# Mutations in a helical minibinder against 5-carboxymethyl-2-hydroxymuconate Delta-isomerase

The target, an isomerase from Rhodobacterales: MPHLMIDYSPNLEATVDISALCDHIRRAAIETGVFPMAGIRVRAFAASHVSIADGDAKHGYIDISVRLRKGRSTAAKRAATQAIFNAASTFLAPVMAQHSIALSMEMRDIDPILSPKSGTIRDHL

The starting binder, 77 residues long: HPSQAEIRRMARRTLRIMNRLNERLDQLQSALEAAEARAPGNPEAQAEARRTRRQIRETQRRLDFLFGILQMLQAMQ

Here is the predicted structure of the unmutated complex.
Amino acid sequence: MPHLMIDYSPNLEATVDISALCDHIRRAAIETGVFPMAGIRVRAFAASHVSIADGDAKHGYIDISVRLRKGRSTAAKRAATQAIFNAASTFLAPVMAQHSIALSMEMRDIDPILSPKSGTIRDHL
Amino acid sequence: HPSQAEIRRMARRTLRIMNRLNERLDQLQSALEAAEARAPGNPEAQAEARRTRRQIRETQRRLDFLFGILQMLQAMQ
């Protein structure tokens, strides 16, 4: 049940293939060994309203929020965080070389008591 | 002296095993939630929760071991 959410400033749609970024992040998440593959869901949302730093419209951002079920070691989660961030950074490097973009990421545990789930994705793998 | 190709194959195998254990861990955690919801006043559900917690810890230990293997293999690449 890992939730990987990308929120981003809409001005990036002209220079970043957001769908390709989602696929790249999905593959990186699988390679970390931290998540059950059937539970990986990457989704992206454009911000409706944005104000960044000094307010100049040239600035953009991409933020990656990862929530995973509790129980993996801090070392494994740290390595996964770094691997996913590095994958995003590598994908974005050409665009970030030419544009003002902030890239950030955070990983958090899901509360094990407050996280019901149900699904059939595993039946279709 | 394993080759780079052999190291990559071992890493992929390690990841496949870790994925299966991650799936098992996810199933066990869902089973624990169900047992804990029934546990107040229910000794049978309480015992089920205890057994499930032990299985979770065992699965976590196996994942931690394999994570160490994966880290070693990635460092060899």

The site combined exposed main chain along target residues Glu31 to Ala38 with a basic patch formed by Arg69, Arg72, Lys117 and Arg122. The binder's first helix ran across both, while its second lay against the target's Gly71 and Arg72 and the alanine-rich helix that followed.

All structures and binding outcomes described here came from computation, with nothing measured experimentally. Each step modified the best design so far, the incumbent, and was judged against it.

## Step 1: p.Leu63Tyr

Leu63, on the binder's second helix, rested against target Arg72 and was replaced by tyrosine. Computed binding went down sharply, and the starting design stayed. No reliable pose emerged, so it could only be inferred that the ring was too bulky for this position.

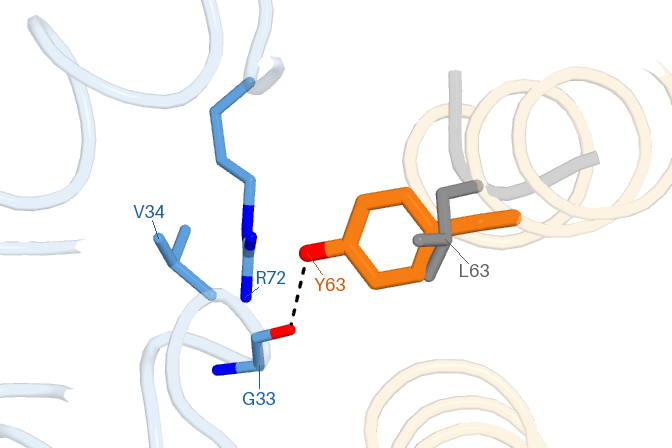
The p.Leu63Tyr site, with the old side chain in gray, the new one in orange, and target Gly33, Val34 and Arg72 in blue. Only one of the repeated predictions is pictured each time, with dashes for its possible hydrogen bonds; only those that persist from model to model count as bonds in the text.

## Step 2: p.Asp26Pro

Proline replaced Asp26, a first-helix residue that formed salt bridges with target Arg69 and Lys117. The predicted effect was negative, and the mutation was dropped. The complex could not be modelled with confidence. Proline lacks both the charge and the amide hydrogen that a helix normally uses, and either loss could have mattered.

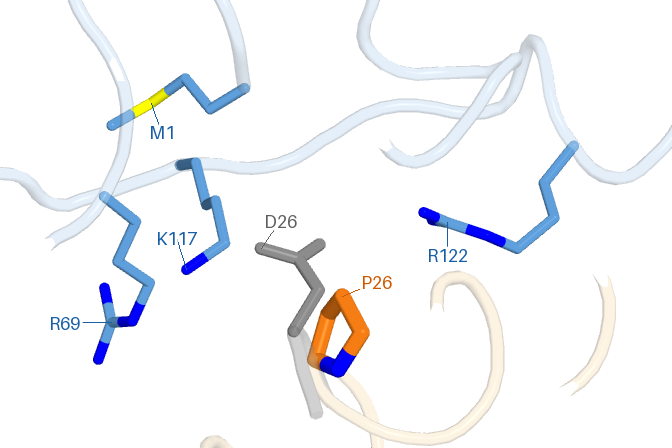
The p.Asp26Pro mutation beside target Met1, Arg69, Lys117 and Arg122.

## Step 3: p.Glu33Tyr

Further along that helix, Glu33, also paired with target Arg69, became tyrosine. This was predicted to be tolerated, with no clear gain, and the incumbent stood. The ring lay on target Ile113 and Pro116. Binder Gln29 reached target Pro112, while binder Ser30 and the Asp26 backbone hydrogen-bonded to Arg69. These additions may have offset the lost salt bridge.

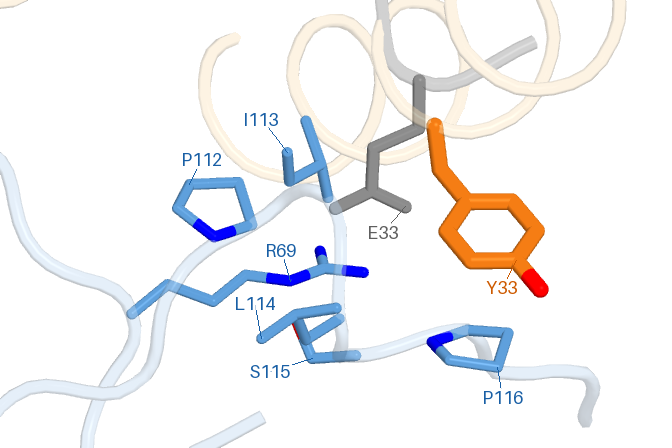
The p.Glu33Tyr mutation with target Arg69 and Pro112 through Pro116.

## Step 4: p.Asn19Val and p.Asn22Leu

Two first-helix asparagines became hydrophobic. Asn19 had hydrogen-bonded to the backbone of target Met37; Asn22 had bonded to the target's Gly33 backbone and Arg72 while lying against Phe35 and Pro36. The pair underperformed badly in silico and was discarded. No dependable pose was obtained. Losing side-chain hydrogen bonds was a plausible cause, though neither mutation could be singled out.

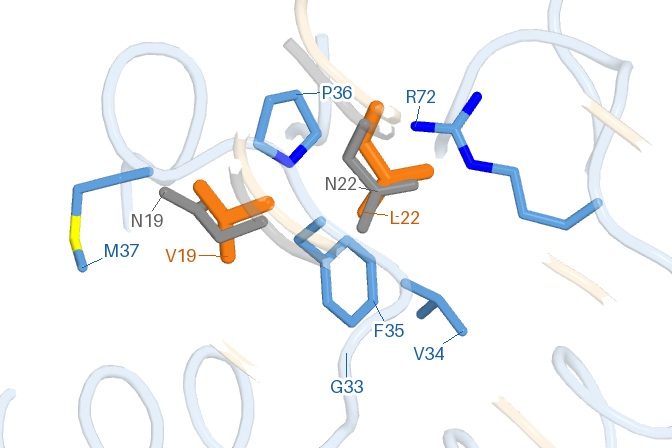
The p.Asn19Val and p.Asn22Leu mutations with target Gly33 through Met37 and Arg72.

## Step 5: p.Met18Leu and p.Glu33Val

On the first helix, Met18, which touched target Gly33, became leucine, and Glu33, the partner of target Arg69, became valine. Computed binding went up substantially, and both mutations entered the incumbent.

Leu18 still touched Gly33, and Val33 settled against target Pro112 and Ile113. Binder Asp26, Gln29 and Ser30 gained the same contacts as in step 3, while binder Phe67 left target Ala75. Since those gains had also accompanied a neutral result, they were probably not the whole explanation. Valine may have suited the nonpolar patch better than tyrosine, or leucine may have fitted better than methionine; the two were not separated.

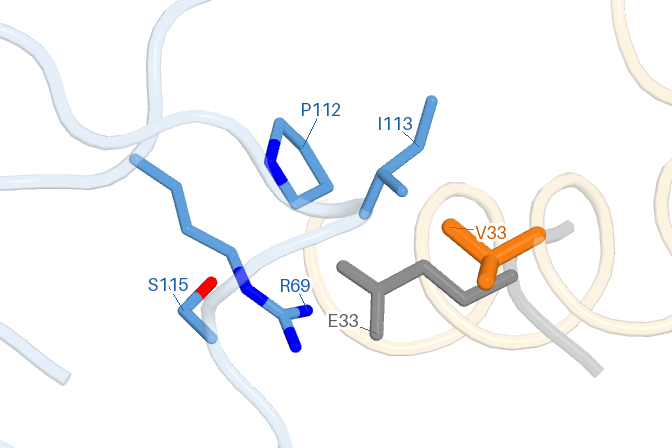
The p.Glu33Val mutation with target Arg69, Pro112, Ile113 and Ser115.

## Step 6: p.Asp64Glu

Asp64 on the second helix, which only grazed target Ser73, was lengthened to glutamate. Computed binding was essentially unchanged, so aspartate stayed. Glutamate made fuller contact with Ser73, apparently to little benefit.

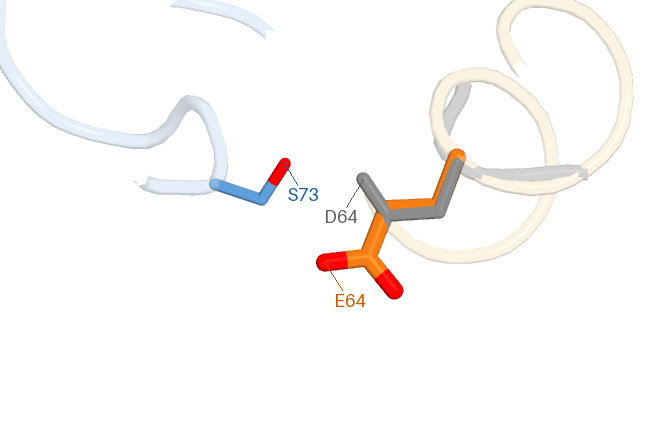
The p.Asp64Glu mutation next to target Ser73.

## Step 7: p.Leu18Lys and p.Asn22Ser

Lysine replaced Leu18 over target Gly33, and serine replaced Asn22 among target Gly33, Phe35, Pro36 and Arg72. The combination was predicted to be severely damaging and was not kept.

Ser22 preserved the hydrogen bonds but lost the packing against Phe35 and Pro36. Lys18 bonded to the target's Thr32 backbone, yet brought positive charge close to Arg72. Binder Asn19 and Gln74 also lost their bonds to the target backbone. Repulsion and poorer packing could both have contributed.

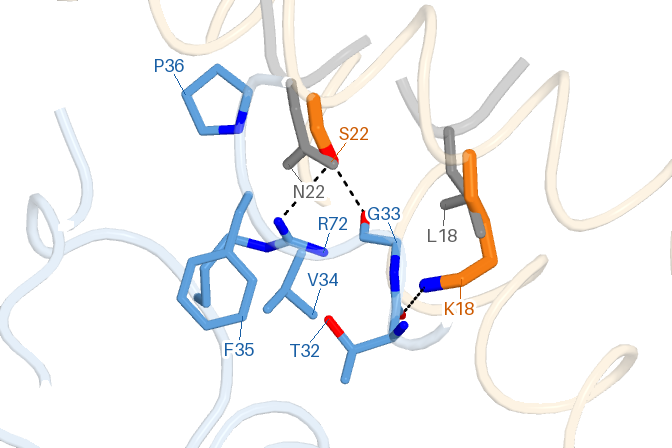
The p.Leu18Lys and p.Asn22Ser mutations with target Thr32 through Pro36 and Arg72.

## Step 8: p.Asp26Glu and p.Leu70Gln

Asp26, held by target Arg69 and Lys117, became glutamate, while second-helix Leu70, which skimmed target Glu31 to Gly33, became glutamine. The variant underperformed the incumbent in silico and was set aside.

Glu26 kept the salt bridges and reached target Pro36 and the Met1 backbone. Gln70 bonded to the Glu31 backbone, but binder Gln74 lost its own bond there. That exchange may have gained nothing, and the longer acid may have fitted less comfortably.

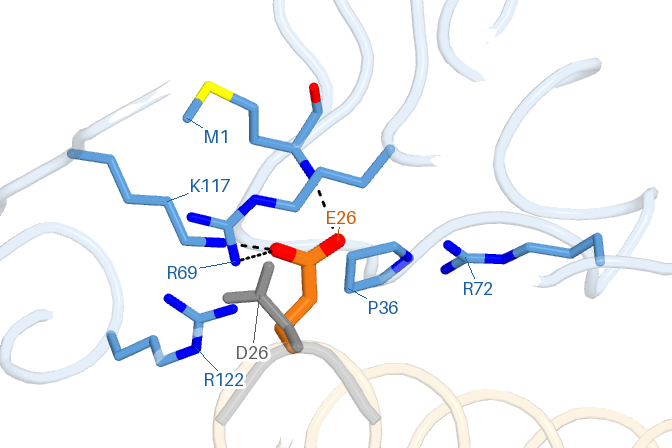
The p.Asp26Glu mutation among target Met1, Pro36, Arg69, Arg72, Lys117 and Arg122.

## Step 9: p.Gln29Glu

First-helix Gln29 lay against target Arg69 and Pro112 and hydrogen-bonded to the Lys70 backbone. Changing it to glutamate had a strongly negative predicted effect, and glutamine was retained. Glu29 formed salt bridges with target Arg69 and Arg72 but lost Lys70 and Pro112. An amide can donate a hydrogen bond to a backbone carbonyl and a carboxylate cannot, which probably outweighed the favorable charge.

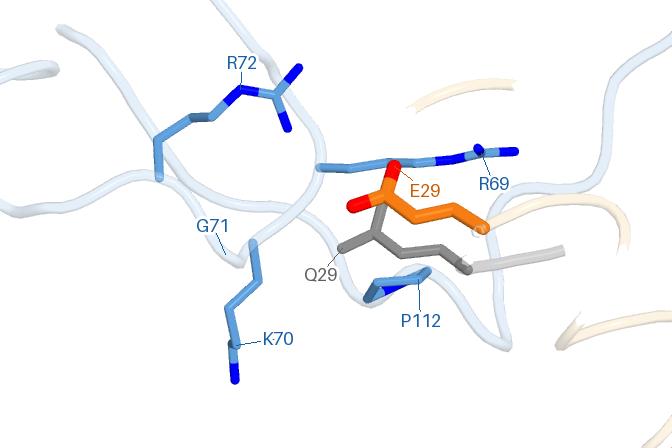
The p.Gln29Glu mutation with target Arg69 through Arg72 and Pro112.

## Step 10: p.Asp26Glu and p.Gln60Met

Glutamate again replaced Asp26 beside target Arg69 and Lys117, now with methionine replacing second-helix Gln60, which bonded to the target's Gly71 backbone. Computed binding went down, and neither was carried forward. Glu26 behaved much as before, while Met60 touched Gly71 without a hydrogen bond. The repeated loss cast suspicion on glutamate, although it was never tested alone.

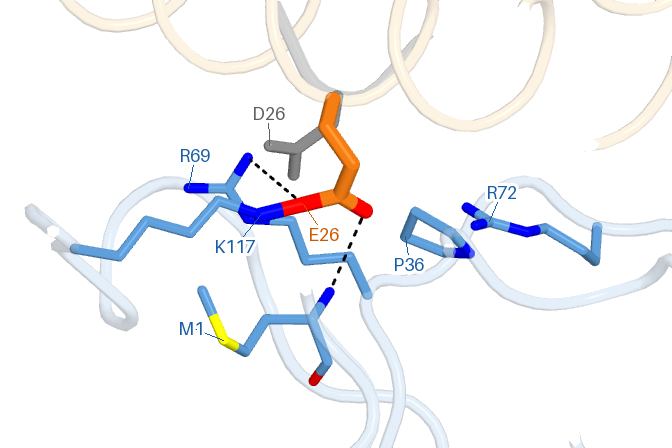
The p.Asp26Glu mutation with target Met1, Pro36, Arg69, Arg72 and Lys117.

## Step 11: p.Gln74Tyr

Near the end of the second helix, Gln74 hydrogen-bonded to the backbone of target Glu31. Tyrosine in its place was predicted to be advantageous and joined the incumbent. It bonded to the same backbone, so the contacts did not explain the gain. Perhaps the stiffer side chain gave up less freedom on binding.

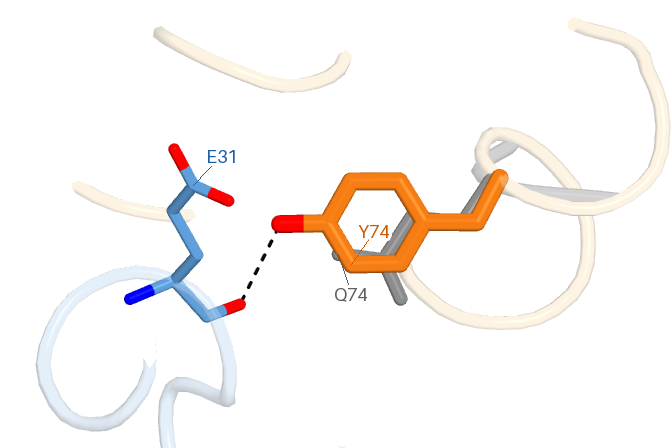
The p.Gln74Tyr mutation next to target Glu31.

## Step 12: p.Leu18Tyr

Leu18, resting on target Gly33, was enlarged to tyrosine. The predicted effect was negative, and leucine remained. Tyr18 still touched Gly33, but its binder neighbors shifted: Leu15 left target Glu31, Asn22 left target Phe35, and Asn19 traded its bond to target Met37 for the Gly33 and Phe35 backbones. The ring seemed to disturb how the helix sat.

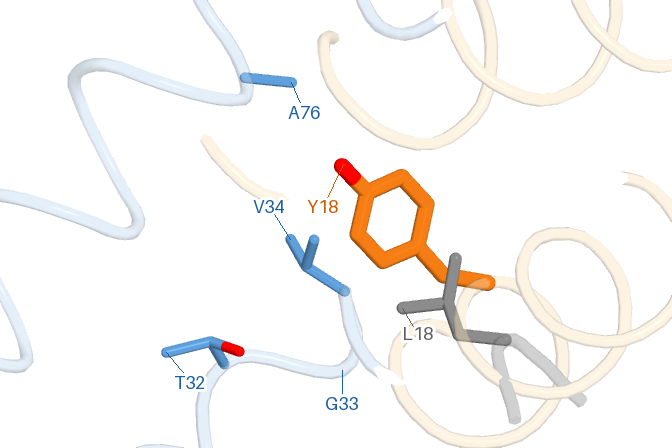
The p.Leu18Tyr mutation with target Thr32, Gly33, Val34 and Ala76.

## Step 13: p.Val33Ile and p.Tyr74Lys

Val33, against target Pro112 and Ile113, became isoleucine, and Tyr74, bonded to the target's Glu31 backbone, became lysine. Together they underperformed in silico, leaving the incumbent in place. Both new residues kept the same partners, so the contacts offered little explanation. Extra bulk at 33 or flexibility at 74 might have been responsible.

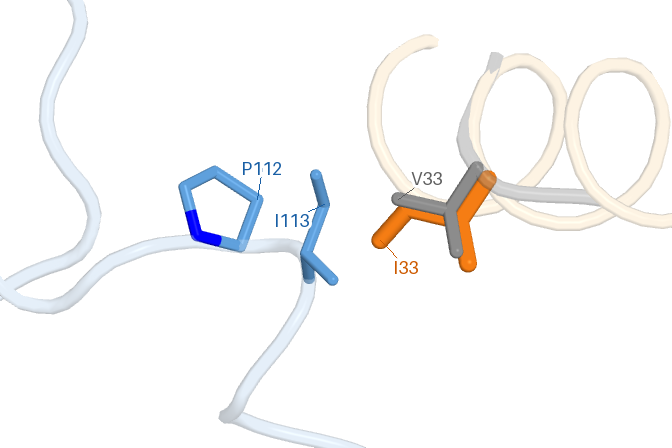
The p.Val33Ile mutation beside target Pro112 and Ile113.

## Step 14: p.Gln27Asp

First-helix Gln27, in only marginal contact with target Arg122, became aspartate. Computed binding went up, making this variant the incumbent. Asp27 formed a salt bridge with Arg122, binder Asp26 gained packing against target Lys117, and binder Glu23 left target Pro36. The added charge pair was the likely benefit, obtained without sacrificing a backbone bond as step 9 had.

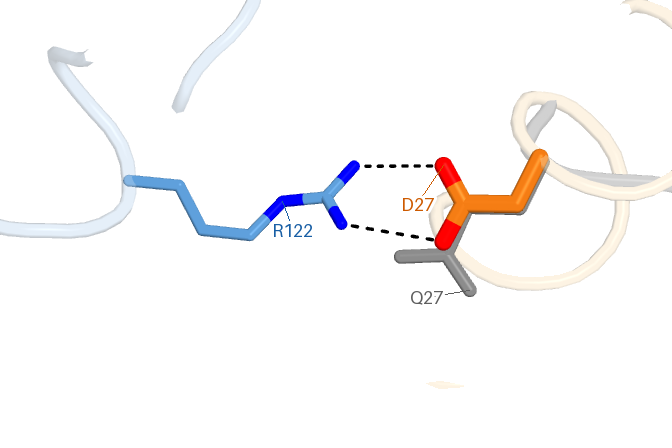
The p.Gln27Asp mutation next to target Arg122.

## Step 15: p.Asn22Asp

Asn22, which linked the target's Gly33 backbone and Arg72, was changed to the similarly shaped aspartate. This was predicted to be highly damaging and was rejected. The binder could not be placed reliably. Losing the amide donor probably left a negative charge facing a backbone carbonyl.

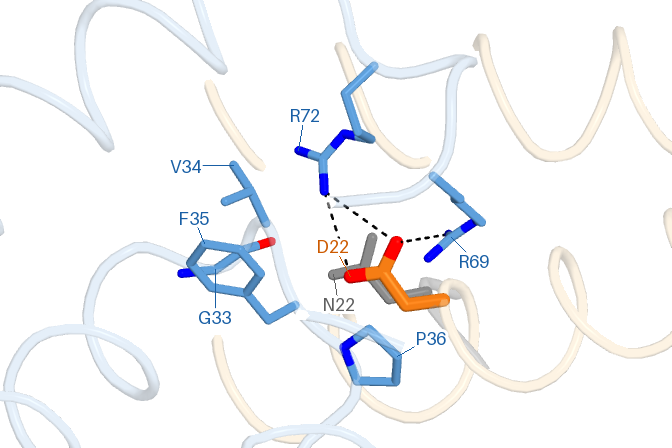
The p.Asn22Asp mutation with target Gly33 through Pro36, Arg69 and Arg72.

## Step 16: p.Asn22Ile

The same Asn22, which also lay against target Phe35 and Pro36, became isoleucine. Computed binding fell steeply, and asparagine stayed. Ile22 contacted target Val34, Phe35 and Pro36 but made no hydrogen bonds to the target, and binder Leu18, Leu25 and Gln29 each lost packing. Nonpolar contact apparently could not replace the polar links.

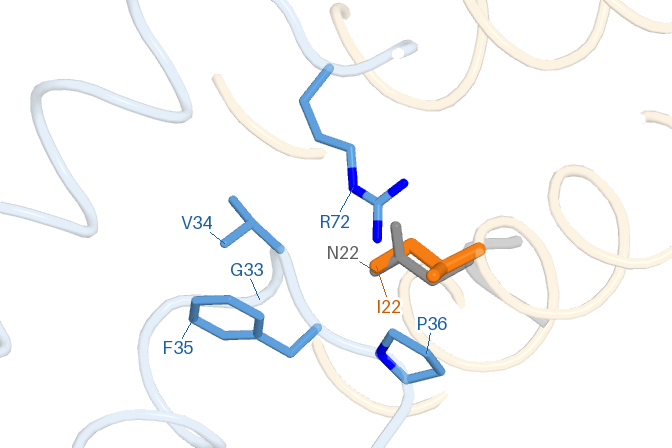
The p.Asn22Ile mutation with target Gly33 through Pro36 and Arg72.

## The design carrying p.Met18Leu, p.Gln27Asp, p.Glu33Val and p.Gln74Tyr

The incumbent from step 14 was the best overall. It far outperformed the start in silico, and its interface was predicted with confidence.

Its sequence: HPSQAEIRRMARRTLRILNRLNERLDDLQSALVAAEARAPGNPEAQAEARRTRRQIRETQRRLDFLFGILQMLYAMQ

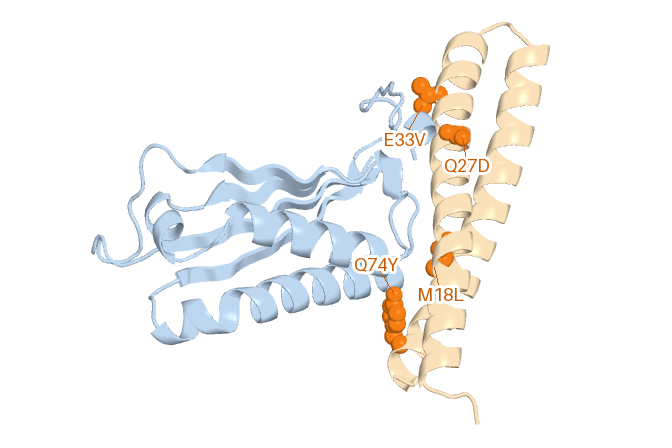
The whole final complex, with the target in pale blue, the binder in pale orange, and side chains differing from the start as orange spheres.

## What the predictions favored against this target

The predictions favored neutral amides facing the target's exposed backbone. Binder Asn22 was the clearest case, combining hydrogen bonds with packing, followed by Gln29. Binder Asn19 and Gln60 made similar bonds but were changed only alongside other residues. Short acids suited the basic patch, with binder Asp26 beside target Lys117 and Arg69, and binder Asp27 joining Glu23 at target Arg122.

Around this polar center, the preferred binder had modest aliphatic side chains at Leu18, Val33 and Leu63, the first two having been introduced together. Its Tyr74 reached the backbone of target Glu31, and its Phe67, never varied, covered target Val34, Ala76 and Ala79.

On the binder, the predictions argued against acids at 22 or 29 despite the nearby arginines, a hydrophobic residue at 22, tyrosine at 18 or 63, and proline at 26. Lysine at 18 or 74 and glutamate at 26 were also suspect, on the weaker evidence of paired mutations.